Side-chain replacements in a nanobody against a Fido domain-containing protein

The starting design was a nanobody modelled against a Fido domain-containing protein from Sandaracinus amylolyticus, with all three CDR loops touching the target. All structures were computer models, and effects on binding were predicted from them rather than measured.

Target sequence: MNADELIAPARVWELHATIIARWGGLPGERERGCVDAKIDGALTAALYACDEGEEPDVLSVAVHLLVYFAQSQCFVDGSKRVAWAAMNEQLHAAGLQIVATPQEAAELVLAVSNKRIGASDVLAWLAAPDRLVAWDPS

Starting nanobody: QVQLQESGGGLVQAGGSLRLSCAASGYTIRNAIVGWYRQAPGKEREFVAAIVGAGAAVYADSVKGRFTISRDNAKNTVYLQMNSLKPEDTAVYYCAARDVSRGGLEYWGQGTQVTVSS

This is the structural model for those sequences.
């Protein structure tokens, strides 16, 4: 996967604004530059997870976006929902979508947020049968 | 042309072990979710195990602790080590690869028979 496919900080802020508008909560950033740092951190984590000289795959990048935002305090409110949305946005860019109930999604994100599971566990969750399917944007 | 070829099936006594191989050609499996599925006569196909990314693995409850999935990127091959085999493990085992870099395009092998005698 190349750098042009990585979610941009501006897009994360757009997702956050949509989340606050839809589900409520306080807008705003707890720490300046946090969003940029978490995106960079997620990409770096995905690079470290692959063999030397290899590019990170889309699943690894998407999963680390979930982990880094779910465990962050970038936002006053909405971090868990932003984490889920950022992972899905990255997968959609690769033509993939997650099939999960809202309860399954919430349970996964909460477990990541509480550090009960990490990136490898989320990858295994995505690899389960019927979890990832082709995304049809129409 | 993408092809997946299973091997390593056969007849084994209960409690024994087998190792299945799934060799890919025309496609690099490091970019895929690679899974094993099985189908016993008169039953629906069921999930056994899958491997993705740097080696993250998921297993069906019925095989967890007995089966291990692994990948050798240099040989473009995925393995299923099956230990402590039971008669209920008897099935045709299929390898499947899902290409996450191309919208999840799916490829299947022809299957290999595993028979576990009591």
């Amino acid at each position: 996967m190349n750098a042009d496919e990585l979610i941009a900080p501006a897009r994360v802020w757009e997702l956050h604004a949509t989340i606050i508008a839809r589900w409520g909560g306080l807008p705003g950033e707890r720490e300046r530059g946090c969003v940029d740092a978490k995106i960079d951190g997620a990409l770096t984590a995905a690079l470290y997870a692959c063999d030397e000289g290899e590019e990170p795959d889309v699943l690894s990048v998407a999963v680390h976006l979930l982990v880094y935002f779910a465990q962050s305090q970038c936002f006053v409110d909405g971090s868990k929902r932003v984490a889920w949305a950022a992972m899905n946005e990255q997968l959609h860019a690769a033509g993939l979508q997650i099939v999960a109930t809202p309860q399954e999604a919430a349970e996964l994100v909460l477990a990541v947020s509480n550090k009960r599971i990490g990136a490898s566990d989320v990858l295994a969750w995505l690899a389960a049968p019927d979890r990832l399917v082709a995304w049809d944007p129409s | 042309q993408v092809q997946l070829q299973e091997s390593g099936g056969g007849l084994v006594q209960a409690g024994g072990s087998l190792r299945l191989s799934c060799a890919a050609s025309g496609y690099t499996i490091r970019n895929a979710i690679v899974g094993w599925y099985r189908q016993a006569p008169g039953k629906e196909r069921e999930f056994v195990a899958a491997i993705v990314g740097a080696g993250a693995a998921v297993y069906a409850d019925s095989v967890k602790g007995r089966f291990t999935i692994s990948r050798d990127n240099a040989k473009n091959t995925v393995y299923l080590q099956m230990n402590s085999l039971k008669p209920e493990d008897t099935a045709v085992y299929y390898c499947a690869a899902r290409d996450v870099s191309r919208g999840g395009l799916e490829y299947w092998g022809q299957g290999t028979q595993v028979t576990v005698s009591s």

Residues are numbered sequentially along each chain, not by an antibody scheme. The binder's Ile33 (CDR1) and Val52, Ala56 and Val58 (CDR2) covered a hydrophobic helical patch formed by target Leu59, Leu123 and Ala127, while framework Phe47 rested on target Pro129. In CDR3, Val100 lay against target Val58, Leu59 and Leu96, and Arg98 hydrogen-bonded to the backbone of target Leu132. Arg30 of CDR1 made a salt bridge with target Glu54 and a hydrogen bond to the backbone of target Glu55. Each variant carried replacements in the best nanobody so far, called the parent.

1. Val52Leu with Arg98Tyr gave a large predicted loss. The variant could not be placed reliably on the target. Leucine may have crowded target Leu123 and Ala127, or tyrosine may have failed to reproduce arginine's backbone hydrogen bond; the pair did not separate these possibilities.

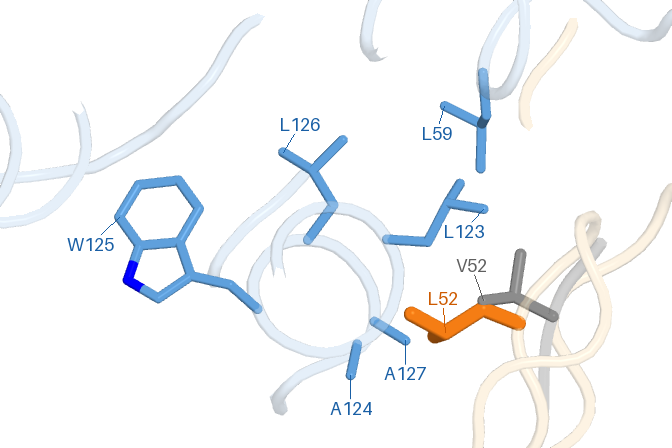
Val52Leu overlaid on the parent's pose near target Leu123 and Ala127, with the old side chain gray, the new one orange and target residues blue. Only one of the repeated predictions is pictured each time, with dashes for its possible hydrogen bonds; the text goes by what most predictions agree on, which may be fewer bonds.

2. Val52Trp with Ala57Leu also brought a large predicted loss, leaving no dependable binding geometry. Binder Ala57 had only grazed target Ala124, whereas Val52 had sat directly on the hydrophobic patch, where an indole ring plausibly needed too much room.

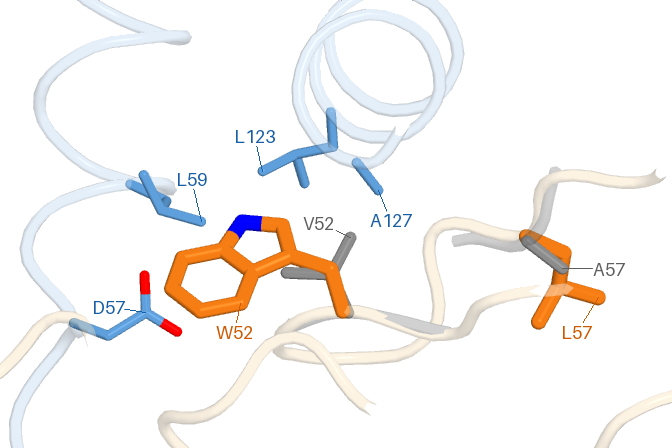
Val52Trp and Ala57Leu overlaid on the parent's pose, with target Leu59, Leu123 and Ala127.

3. Val52Thr left predicted binding about the same. Threonine, shaped like valine but bearing a hydroxyl, kept target Leu123, gave up Ala127 and hydrogen-bonded to Asp57. The nanobody shifted, bringing its Tyr37 onto target Pro129 and moving its Phe47 to target Ala124. These exchanges apparently balanced, and the parent was retained.

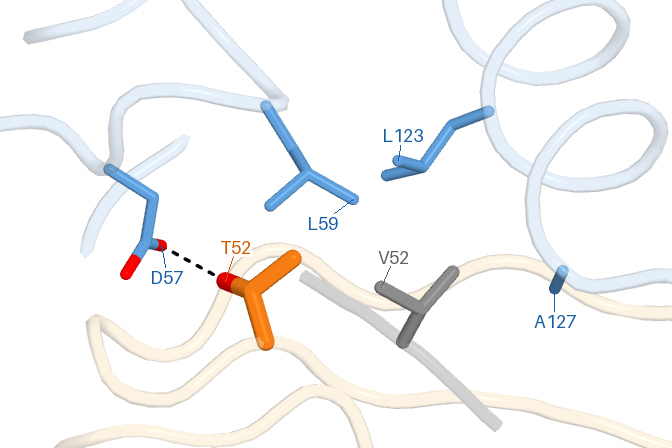
Val52Thr beside target Asp57, Leu59, Leu123 and Ala127.

4. Combining Gly53Gln and Val58Ile produced a large predicted loss. In the parent, Gly53 had brushed target Asp57 and Val58 had rested on target Ala127. Without a trustworthy model of the new complex, the contacts offered no explanation.

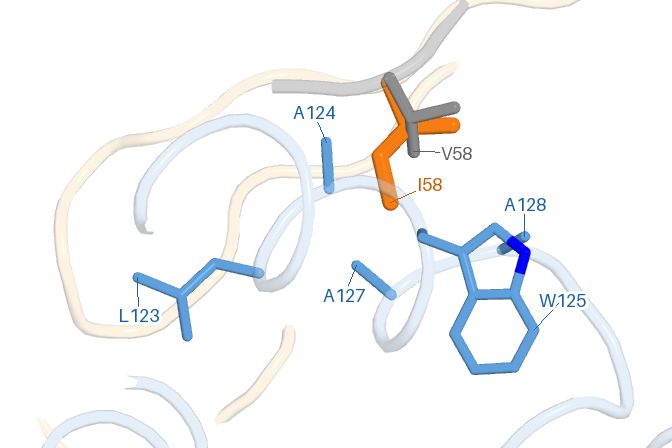
Val58Ile superimposed on the parent's pose near target Ala124, Ala127 and Ala128.

5. For Gly53Asp with Gly104Arg, the predicted loss was again large, and no convincing placement emerged. Aspartate may have been repelled by target Asp57, while arginine would have brought a charge beside the nonpolar target Leu96. Either could have been responsible.

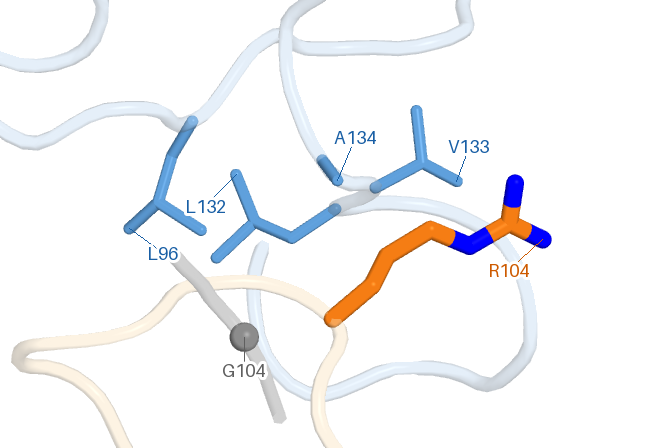
Gly104Arg superimposed on the parent's pose near target Leu96, Leu132 and Val133.

6. Gly104Leu alone yielded a large predicted gain. Where glycine had scarcely reached target Leu96, this CDR3 leucine nestled against Leu96, Leu132 and Val133, probably burying hydrophobic strand surface that had been left uncovered. Binder Arg98 switched its backbone hydrogen bond from target Leu132 to Ala127, binder Val58 gained target Ala128, and binder Val100 released target Val58 and Leu96. This variant became the parent.

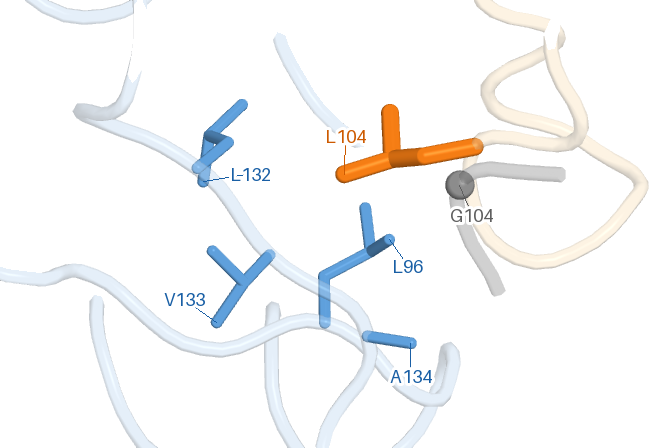
Gly104Leu with target Leu96, Leu132, Val133 and Ala134.

7. Arg30Asn with Ala56Asn resulted in a predicted loss. The salt bridge and packing with target Glu54 gave way to a hydrogen bond. Binder Asn56 hydrogen-bonded to target Ser120, but binder positions 56 and 58 both lost their packing on target Ala124. The new polar contacts seemingly did not repay what was surrendered.

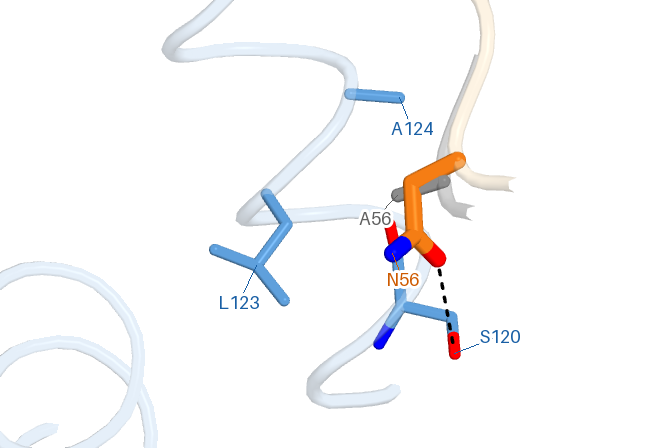
Ala56Asn beside target Ser120, Leu123 and Ala124.

8. Val52Ile and Gly53Thr together led to a predicted loss. Isoleucine still lay on target Leu123 and Ala127, and threonine, like glycine, hardly met target Asp57. Binder Val58 lost target Ala128, so the two adjacent branched residues may have nudged CDR2 out of position.

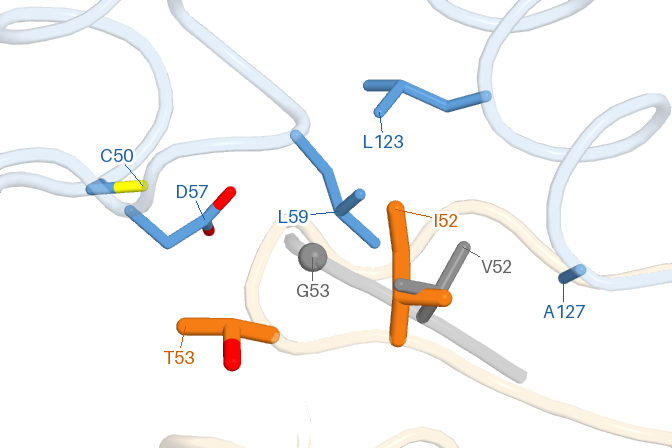
Val52Ile and Gly53Thr with target Asp57, Leu123 and Ala127.

9. Val52Ala with Gly103Asn made no appreciable difference to the prediction. Alanine held target Leu123 but no longer reached Ala127, and asparagine only skimmed the surface around target Leu96 and Ala134. A smaller residue thus seemed tolerable at binder position 52, though neither replacement was kept.

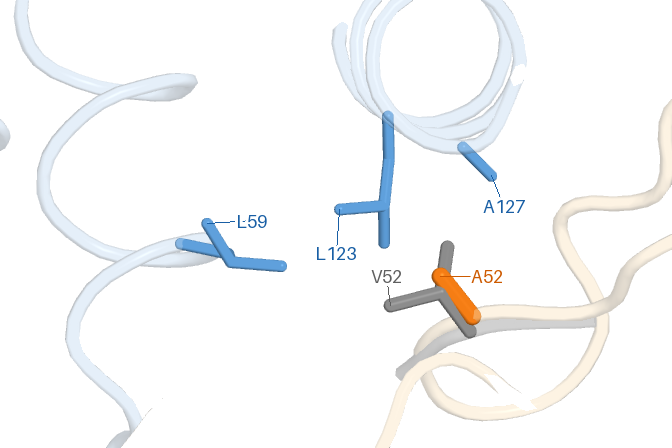
Val52Ala near target Leu59, Leu123 and Ala127.

10. Val58Ile by itself was predicted to be neutral and was not carried forward. Isoleucine covered target Ala124, Ala127 and Ala128 just as valine had. This cast suspicion on Gly53Gln in variant 4, although that variant had a different parent.

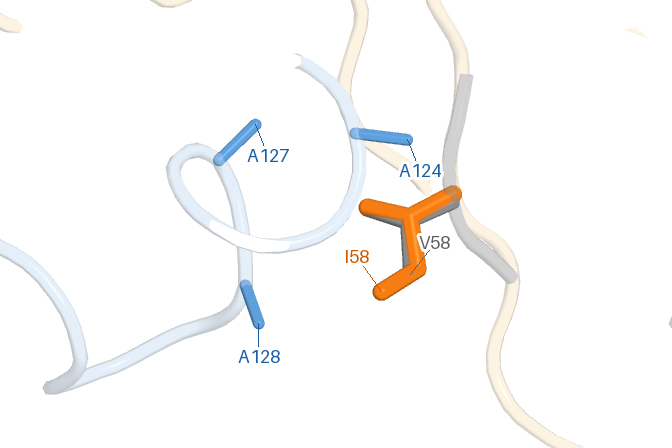
Val58Ile with target Ala124, Ala127 and Ala128.

11. Arg30Lys brought neither a predicted gain nor a loss, so the parent stood. Lysine gave up packing on target Glu54 but preserved the salt bridge and added another to target Asp51. Either positive side chain appeared to suit this acidic loop.

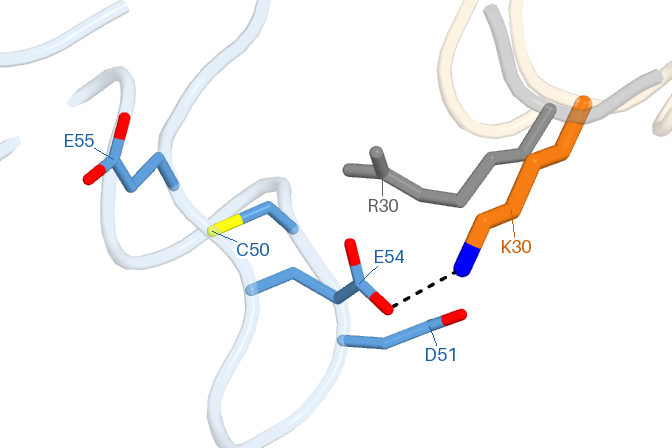
Arg30Lys near target Asp51, Glu54 and Glu55.

12. With Ala56Ser, predicted binding was essentially unchanged. Serine hydrogen-bonded to both the backbone and side chain of target Ser120 but ceased to lie against target Ala124. Such bonds replace bonds to water, which may explain the lack of benefit. Alanine stayed.

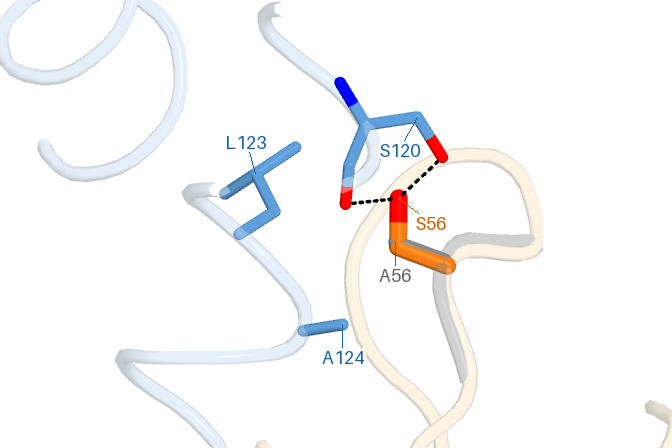
Ala56Ser beside target Ser120, Leu123 and Ala124.

13. Val52Asp with Ala57Ile caused a large predicted loss, and the nanobody's position became uncertain. Pressing a carboxylate against the nonpolar target Leu123 and Ala127 would be costly, although the bulkier isoleucine could also have contributed.

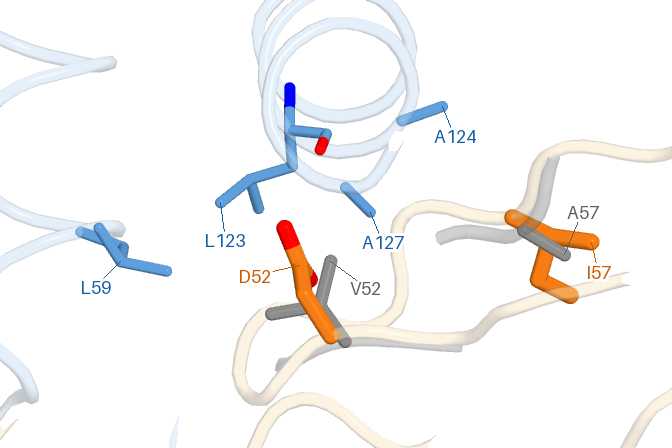
Val52Asp and Ala57Ile overlaid on the parent's pose near target Leu123, Ala124 and Ala127.

14. Val52Glu with Arg98Asn likewise gave a large predicted loss, with no reliable complex. An acid again faced the hydrophobic patch, and asparagine was probably too short to keep arginine's bond to the backbone of target Ala127.

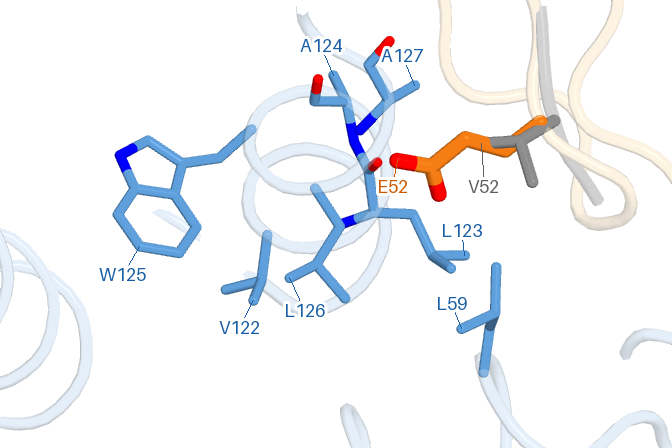
Val52Glu overlaid on the parent's pose near target Leu59, Leu123 and Ala127.

15. The single replacement Arg98His was enough for a large predicted loss. No credible binding arrangement remained. Histidine, shorter and mostly uncharged, presumably could not reach the target backbone at Ala127 as arginine had. Removing this arginine might therefore have sufficed to spoil variants 1 and 14.

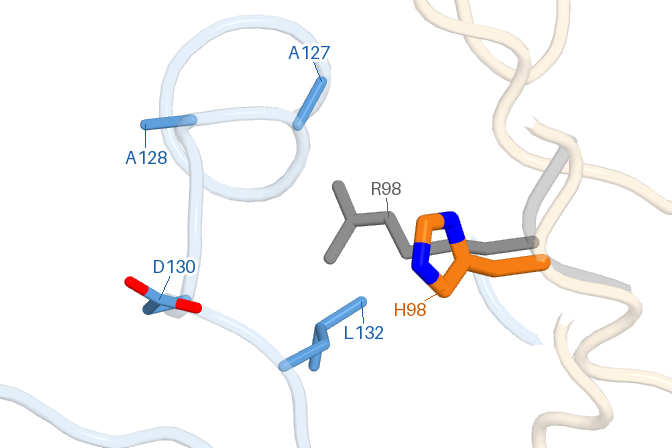
Arg98His with target Ala127, Ala128, Asp130 and Leu132.

16. Val58Tyr left the prediction roughly level. The ring kept target Ala124, Ala127 and Ala128 and extended to Pro129, while binder Ala50 met target Ala127. The site evidently had room for a larger residue without rewarding it, and valine was retained.

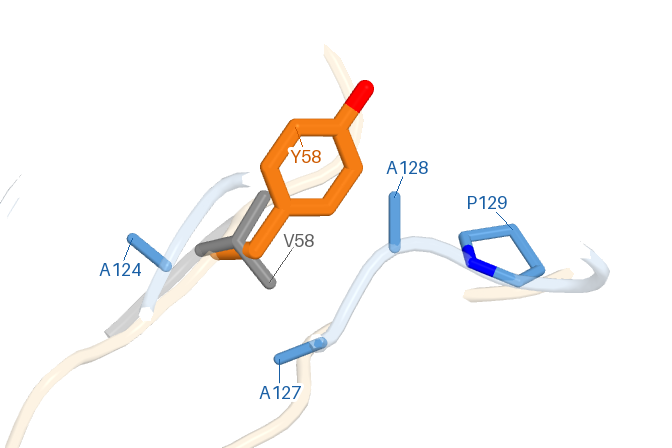
Val58Tyr with target Ala124, Ala127, Ala128 and Pro129.

17. Gly53Lys with Leu105Lys produced a predicted gain. Where glycine had only brushed target Asp57, binder Lys53 lay along that residue and formed a salt bridge with target Glu54. Binder position 105, in CDR3, made no lasting target contact before or after. Charge pairing by Lys53 was the likelier cause, but neither replacement was tested alone. Both passed into the new parent.

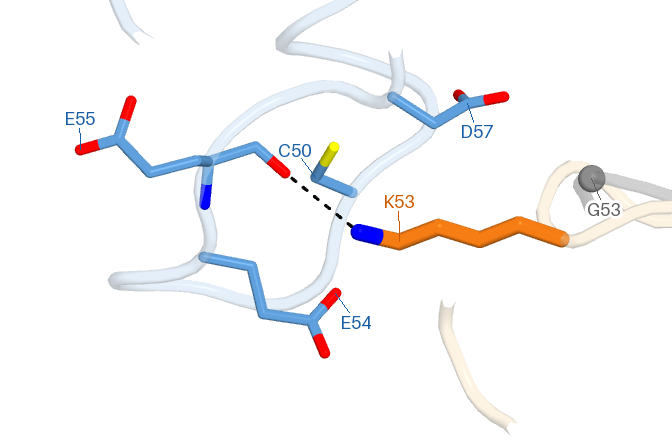
Gly53Lys near target Glu54, Glu55 and Asp57.

18. Ile33Val incurred a predicted loss and was discarded. One carbon smaller, valine kept target Ala127 but no longer reached target Leu59, suggesting that isoleucine's full length was needed to span the hydrophobic patch.

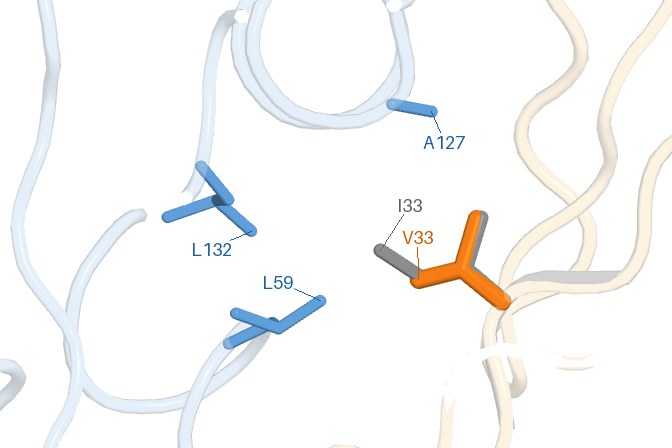
Ile33Val with target Leu59, Ala127 and Leu132.

The best design was variant 17, which carried Gly53Lys, Gly104Leu and Leu105Lys. It showed a large predicted gain over the start, and its interface was modelled with confidence.

Final nanobody: QVQLQESGGGLVQAGGSLRLSCAASGYTIRNAIVGWYRQAPGKEREFVAAIVKAGAAVYADSVKGRFTISRDNAKNTVYLQMNSLKPEDTAVYYCAARDVSRGLKEYWGQGTQVTVSS

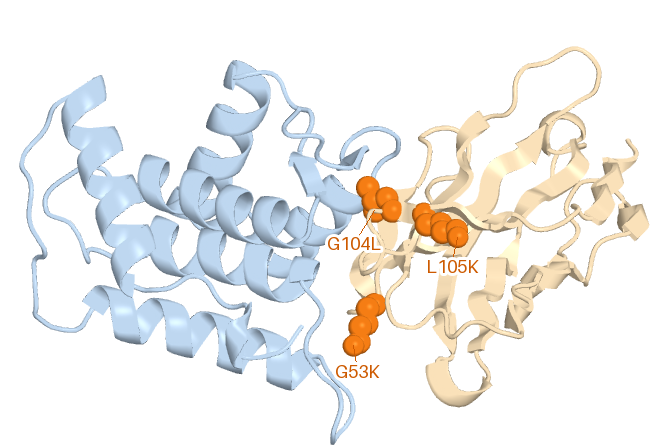
The final complex, with the target pale blue, the binder pale orange and the side chains at Gly53Lys, Gly104Leu and Leu105Lys as orange spheres.

Against this target, the predictions favored covering two hydrophobic surfaces: the strand residues Leu96, Leu132 and Val133 with a leucine at binder position 104, and the helical residues Leu59, Leu123 and Ala127 with isoleucine at binder position 33 and a small, uncharged residue at 52. They also favored arginine at binder position 98, bonded to the target backbone, and probably positive side chains at 30 and 53, facing the target's acidic loop. Binder position 56 accepted alanine or serine, and 58 accepted valine, isoleucine or tyrosine, with no predicted reward for extra contacts. The clearest things to avoid were replacing binder Arg98 and shortening binder Ile33. Bulky or acidic residues at binder position 52, and glutamine, threonine or aspartate at 53, also appeared unfavorable, although that evidence came only from paired replacements.